The target is a nicotinamidase-related amidase from Actinomycetes.

Target sequence: MPTMIISMTTALVLIDLMPRIIALPVAPHSGQQVLERCGRLAKAFRANDHPVVLVRVERPNVSEQPPGSDFADGLVQPDDIVVVKRTIGAFHNTDLHDQLQSRGVNTLVLAGLVTTMGVESTARAASDYGYELEFVADAMSGLAAEEHKFTIEKIFPRFGKVQNTDAYDH

Starting minibinder: MPRRPDPEAVEKAERILRFFLRIGESIDERALAEYNAAEGSRLSPEDVRFFYEVFKGSFKAYPGMSPKELAEELLEDV

This is the structural model for those sequences.
């Protein structure tokens, strides 16, 4: 049998770093703290030629998205993958899976806003697709600190490794 | 996608909005620190100013909106 050479790569997937979500009074980490840490993650991934996926949400059935629906200023870089979701999770009715597969991605590092909604929904779908998962706990935040804590401590460890931003420096 | 906000999340968002409206642009830092301790959050005065900057158009675009209705609008994307 010939030996299969499998291209192993890791992608960063950043959920909903858009002003109208960053501005929400999330806990335990502020939206700006999450944005700053996600920016550090993206810089590290790009520097190592790993794909960076930026996800934003659009409202269905509107002629114009509300103010603050674009990515935060300066976040997007030319080679980043942009995914626009219209549901809670980033895989449903998007090209996310196809974009990841075309690049040989088998591991996702998840961060962004908010822990229990877009991040968790995306994680559960990614697990069903068979991705290995890592969660950057200090680069997420929730609608309530206790909800974030429960998810980090009790939910995400069932799906993958829980890390902090500092694990990805360099 | 049909989604209704959790009533407890809406009530919390309404309390937060009323808090932000009360402290205003001058940002009562003691009140913010008490809010952060109670909620387990780390909001800075700059975070509160950013909230007002982002949502000022929503206040103008929805004249007559109650704080509860605005809270529901804020939660629609999450």
């Amino acid at each position: 049998m010939p030996t299969m050479i499998i291209s192993m790569t890791t992608a960063l997937v950043l959920i909903d770093l858009m002003p109208r979500i960053i501005a929400l009074p999330v806990a335990p980490h502020s939206g700006q703290q999450v944005l700053e840490r996600c920016g550090r993650l993206a810089k590290a991934f790009r520097a190592n030629d790993h794909p960076v996926v930026l996800v934003r949400v659009e409202r269905p059935n509107v002629s114009e998205q509300p103010p603050g629906s674009d990515f935060a200023d300066g976040l997007v870089q030319p080679d980043d993958i942009v995914v626009v979701k219209r549901t809670i999770g980033a895989f449903h009715n998007t090209d996310l899976h196809d974009q990841l597969q075309s690049r040989g991605v088998n591991t996702l590092v998840l961060a962004g806003l908010v822990t229990t909604m877009g991040v968790e929904s995306t994680a559960r779908a990614a697990s069903d697709y068979g991705y290995e998962l890592e969660f950057v706990a200090d680069a997420m935040s929730g609608l309530a600190a206790e909800e974030h804590k429960f998810t980090i401590e009790k939910i995400f460890p069932r799906f993958g490794k829980v890390q902090n931003t500092d694990a990805y420096d360099h | 996608m049909p989604r209704r906000p959790d009533p407890e999340a809406v009530e919390k968002a309404e309390r937060i909005l009323r808090f932000f409206l009360r402290i205003g642009e001058s940002i009562d830092e003691r009140a913010l620190a008490e809010y952060n301790a109670a909620e387990g959050s780390r909001l800075s005065p700059e975070d509160v100013r950013f909230f007002y900057e982002v949502f000022k158009g929503s206040f103008k675009a929805y004249p007559g909106m109650s704080p509860k209705e605005l809270a529901e609008e804020l939660l629609e994307d999450v």

Every structure and binding outcome here comes from computation rather than measurement.

## Design 1: Lys12

Lys12→Gly, in the binder's first helix, ranks lower than its parent, the starting design. Lysine hydrogen-bonds to the backbone of target Leu143, whereas glycine only grazes target Pro25. Glycine's flexibility may also loosen the helix.

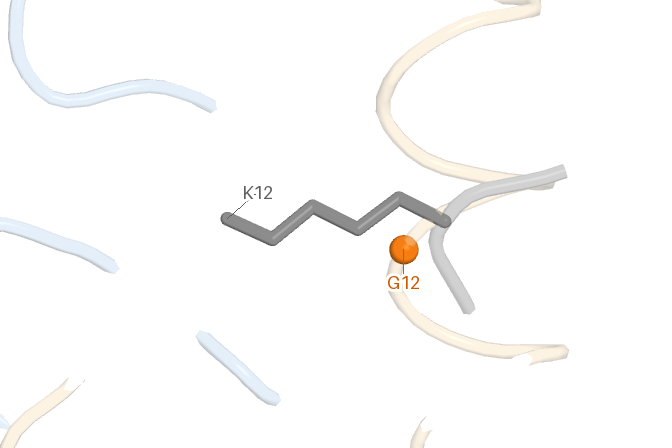
Lys12→Gly with the old binder overlaid on the new pose: old side chain gray, new orange, and target residues, when drawn, blue. Each close-up shows one of several predicted models, with close polar atoms joined by dashes; the discussion ignores those that don't recur across predictions.

## Design 2: Phe50, Asp77, Val78

Phe50→Met in helix 3, with Asp77→Trp and Val78→Leu in the tail, gives a far poorer predicted binder. Methionine keeps target Ile22 but loses Pro19 and Ala23. Tryptophan gives up salt bridges to target Arg20 and Arg59, while leucine packs much as valine does. The changes' separate costs are unclear.

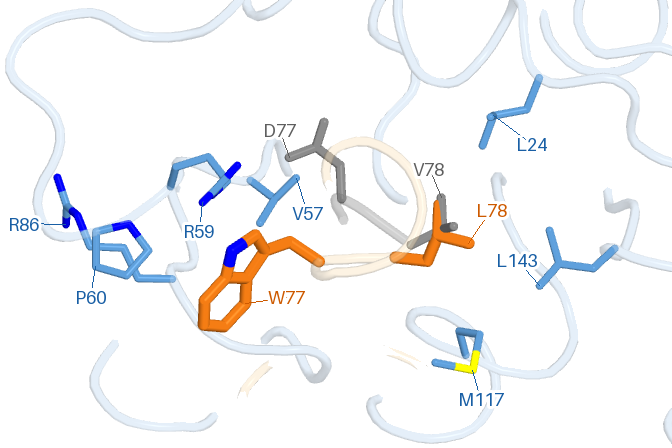
Asp77→Trp and Val78→Leu near target Leu24, Arg59, Pro60 and Arg86.

## Design 3: Met1

Met1→Ile, at the N-terminus, is predicted to be harmless. Neither side chain holds a steady target contact. Binder Lys12 loses its hydrogen bond to target Leu143, which suggests that bond is dispensable.

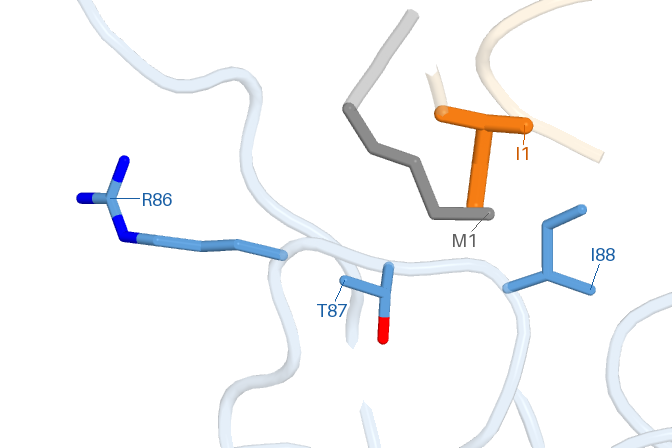
Met1→Ile with target Arg86, Thr87 and Ile88.

## Design 4: Asp77

The tail change Asp77→Gln is predicted to diminish binding sharply. Aspartate pairs with target Arg20 and Arg59, while neutral glutamine merely brushes other residues, including target Val57 and Thr87. These arginines seem to need a negative partner here.

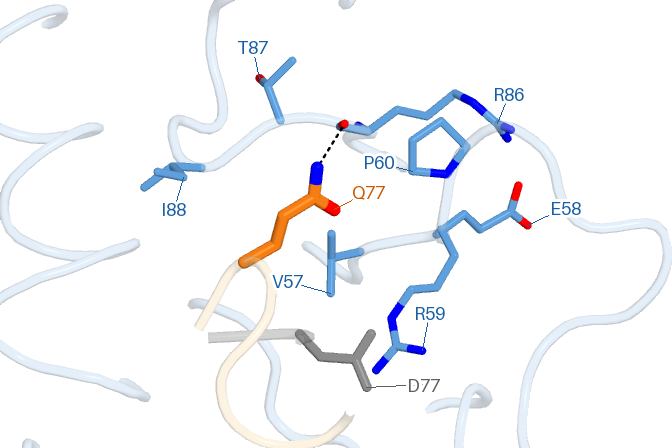
Asp77→Gln with target Val57, Arg59, Thr87 and Ile88.

## Design 5: Ser41

With Ser41→Tyr, in the loop before helix 3, the design ranks about level with the parent. The contact moves from target Ala27 to Pro25. Neighboring binder Arg42 loses hydrogen bonds, perhaps offset by new packing between helix 1 and target Pro25.

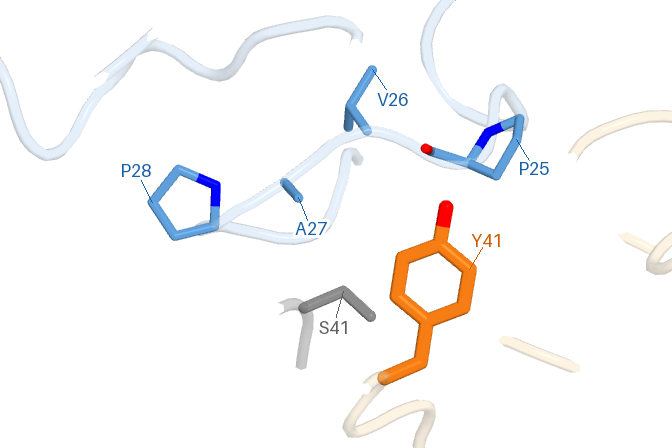
Ser41→Tyr beside target Pro25 through Pro28.

## Design 6: Phe55

Phe55→Asp, in helix 3, makes the design less likely to bind, by the model. The ring rests against target Arg20. Aspartate could in principle pair with that arginine, but it finds no lasting partner, and the binder shifts position.

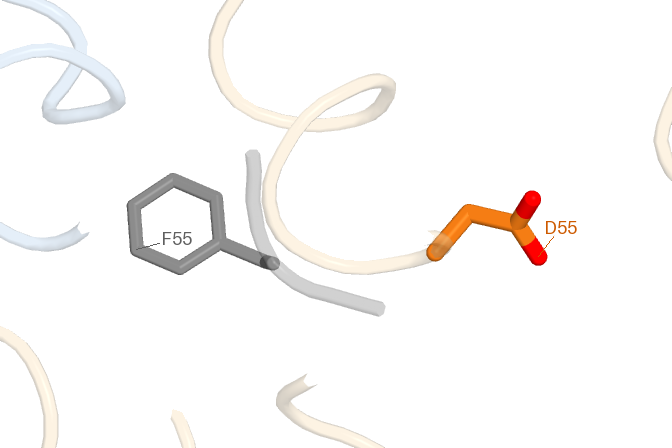
Phe55→Asp, with the old binder overlaid on the new pose.

## Design 7: Glu39

In helix 2, Glu39→Ile is predicted to be harmful. Both side chains only skim target Ala27 and Ala145, so the contacts offer no clear explanation.

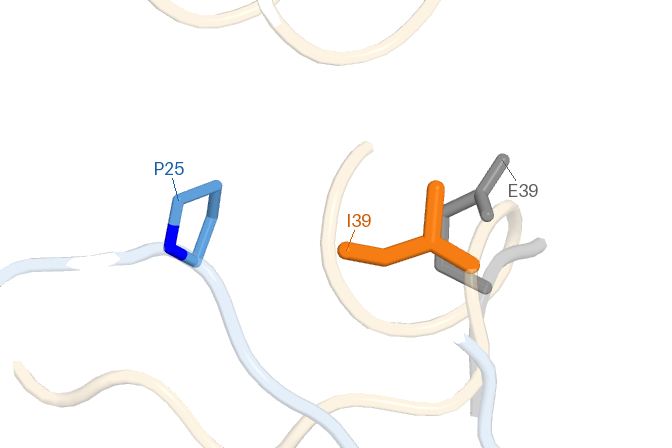
Glu39→Ile with target Pro25.

## Design 8: Asp47, Leu74, Glu76

Combining Asp47→Glu in helix 3, Leu74→Glu in helix 4 and Glu76→Ile in the tail ranks far lower. The binder cannot be placed reliably, so its new contacts are unknown. Isoleucine cannot keep Glu76's salt bridge to target Arg59, and a charge replacing Leu74 might disturb the binder's fold.

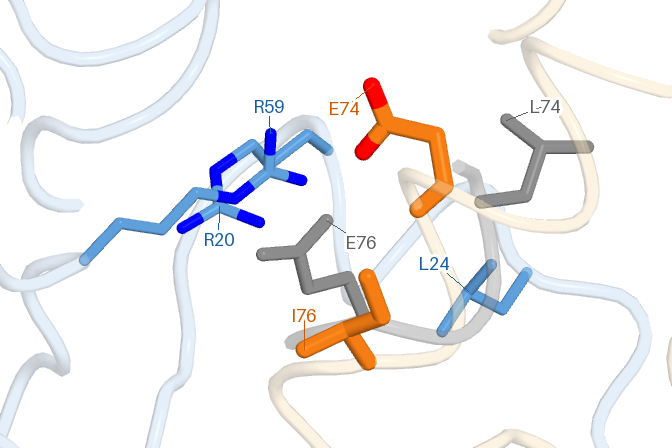
Leu74→Glu and Glu76→Ile with target Arg20, Leu24 and Arg59.

## Design 9: Glu76

Glu76→Asp is predicted to boost binding, and this design becomes the parent. The shorter acid keeps the tail's salt bridge to target Arg59. Elsewhere some contacts vanish while binder Phe51 reaches target Pro25 and Phe55 reaches Leu24, so the benefit may lie in repacking.

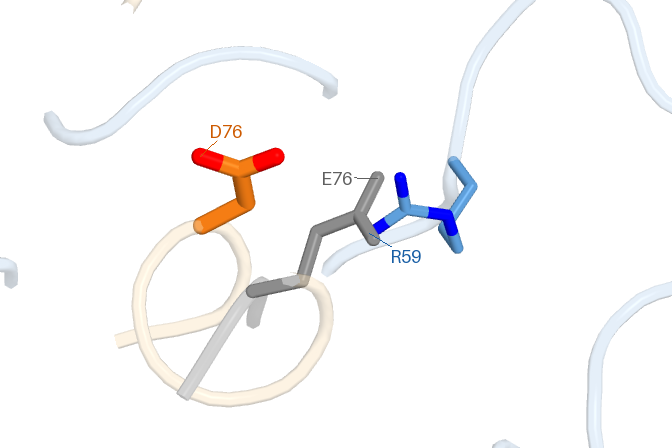
Glu76→Asp with target Arg59.

## Design 10: Phe51

Phe51→Ile, in helix 3, ranks higher and is carried forward. The ring lies against target Pro25, whereas the smaller, branched isoleucine meets Ala23. The binder settles into a different, possibly snugger position, bringing its Ala9 onto target Leu143 and its Lys12 onto Pro25.

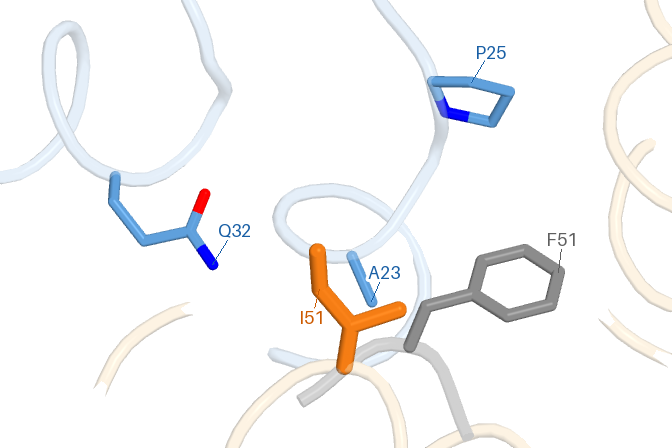
Phe51→Ile with target Ala23, Pro25 and Gln32.

## Design 11: Asp6, Val54, Asp76

Asp6→Met in the opening loop, Val54→Phe in helix 3 and Asp76→Tyr in the tail are together predicted to be very harmful. Methionine has no steady target contact. Phenylalanine keeps valine's partners, target Pro19, Arg20 and Ala23, and adds Pro67. Tyrosine still touches target Arg59 but cannot form a salt bridge. That loss, or crowding at position 54, could contribute.

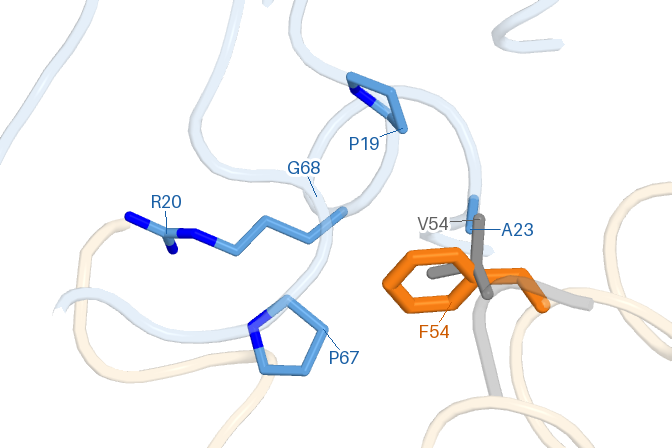
Val54→Phe with target Pro19, Arg20, Ala23 and Pro67.

## Design 12: Asp47

On its own, Asp47→Glu leaves predicted binding about the same, and the parent stays. The longer side chain still reaches from helix 3 to target Gln32 and adds a hydrogen bond to Ser30. Competition from water may make that bond worth little.

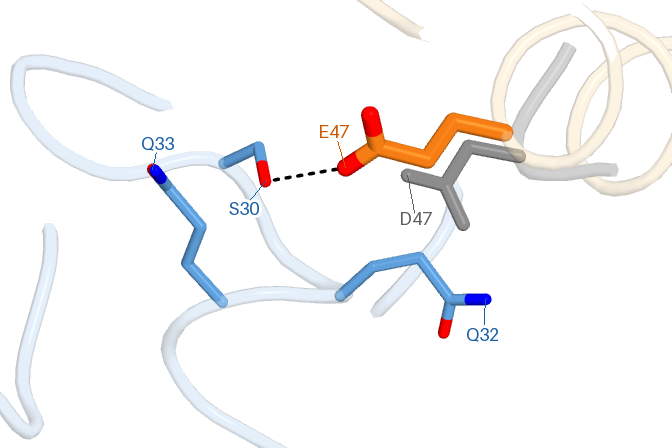
Asp47→Glu with target Ser30, Gln32 and Gln33.

## Design 13: Asp6, Lys12, Ala13

Asp6→Phe, plus Lys12→Thr and Ala13→Leu in helix 1, ranks alongside the parent. Phenylalanine removes a negative charge near target Glu147 and nestles against Met117 and Leu143, while positions 12 and 13 stay near target Pro25. Binder Asp76 loses its salt bridge to target Arg59, so gains and losses may cancel.

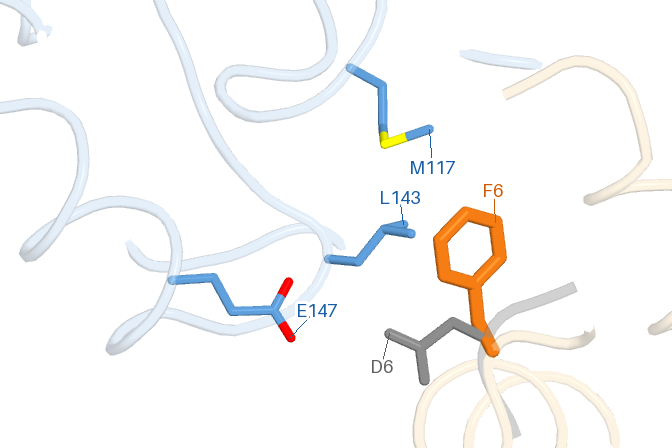
Asp6→Phe with target Met117, Leu143 and Glu147.

## Design 14: Phe50

Phe50→Glu yields a much poorer predicted binder. This helix 3 ring covers target Pro19, Ile22, Ala23 and Gln32, but glutamate manages only a hydrogen bond to Gln32. A charged group is probably a poor match for this largely nonpolar patch.

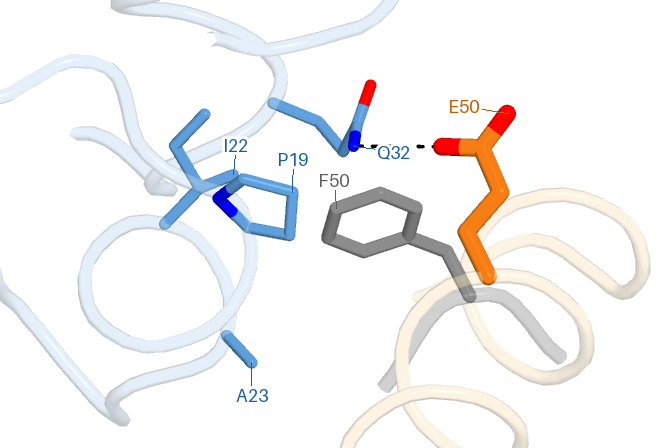
Phe50→Glu with target Pro19, Ile22, Ala23 and Gln32.

## Design 15: Ile51, Ala61, Asp77

With Ile51→Lys and Ala61→Leu in helix 3 and Asp77→Ala in the tail, the design is far less likely to bind, by the model. Lysine adds hydrogen bonds to the backbone of target Ala23 and Leu24, and leucine stays on target Pro67. Alanine forfeits the salt bridges to target Arg20 and Arg59, a plausible cause given design 4.

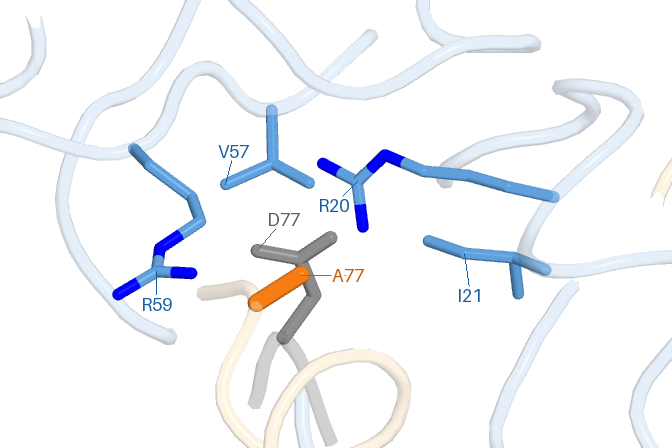
Asp77→Ala with target Arg20, Ile21, Val57 and Arg59.

## Design 16: Ala9, Lys12, Phe50

Ala9→Phe and Lys12→Ser in helix 1, with Phe50→Trp in helix 3, are predicted to diminish binding greatly. No dependable placement emerges. In the parent, Ala9 already touches target Leu143 and Phe50 covers its nonpolar patch, so larger side chains may not fit.

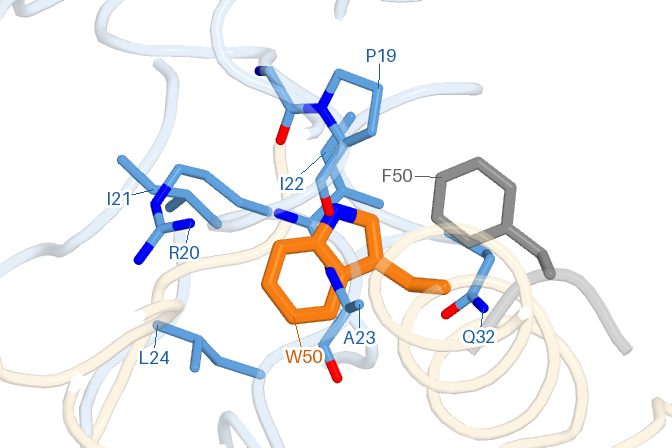
Phe50→Trp overlaid on the parent's pose, near target Pro19, Ile22, Ala23 and Gln32.

## Design 17: Ile16, Phe20, Asp47

Ile16→Leu and Phe20→Leu in helix 1, joined by Asp47→Glu, make a better predicted binder, and all three are kept. Position 16 stays on target Pro25, position 20 has no steady target contact before or after, and Glu47 again hydrogen-bonds to target Ser30.

Since Asp47→Glu alone is neutral, the helix 1 changes or the combination probably matter. That helix may sit better, as binder Lys12 now hydrogen-bonds to the backbone of target Pro25 and binder Ala13 rests against the same proline.

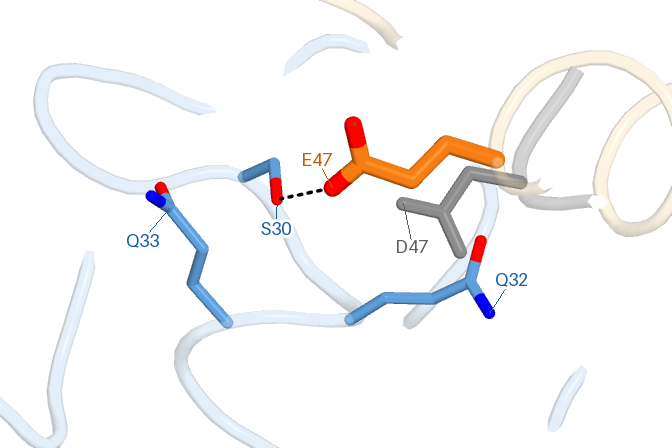
Asp47→Glu beside target Ser30, Gln32 and Gln33.

## Design 18: Ala13

Ala13→Asp, in helix 1, ranks lower. Both residues touch target Pro25, but placing a charge against that nonpolar ring is probably costly, and aspartate suits helices less well than alanine.

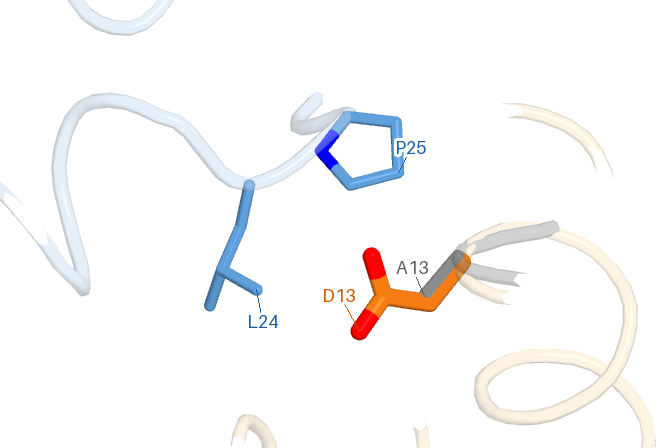
Ala13→Asp with target Leu24 and Pro25.

## What the predictions favor

Design 17 is the best overall and ranks far higher than the start, with a confidently predicted interface. It carries Ile16→Leu, Phe20→Leu, Asp47→Glu, Phe51→Ile and Glu76→Asp.

Final sequence: MPRRPDPEAVEKAERLLRFLLRIGESIDERALAEYNAAEGSRLSPEEVRFIYEVFKGSFKAYPGMSPKELAEELLDDV

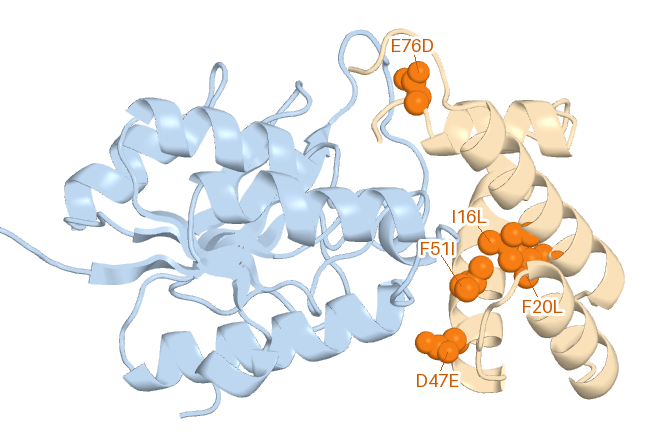
The final complex, target pale blue and binder pale orange, with side chains that differ from the start as orange spheres.

The predictions favor two anchors on the binder: a negative charge at position 77, where aspartate pairs with target Arg20 and Arg59, and phenylalanine at 50, covering target Pro19, Ile22 and Ala23. Every design that replaces either ranks far lower.

Around them, the model prefers nonpolar packing. Binder Ile51, Val54 and Phe55 gather around target Ala23, with isoleucine preferred to phenylalanine at 51, while binder Ala13 and Leu16 join Lys12 against target Pro25. In the tail, aspartate outranks glutamate at 76, although it holds no steady target contact in the final complex.

The predictions argue against acids at binder positions 13, 50 and 55, a neutral residue at 77, glycine at 12 and isoleucine at 39. Larger side chains at 9, 50 and 54 also look risky, though they appear only alongside other changes.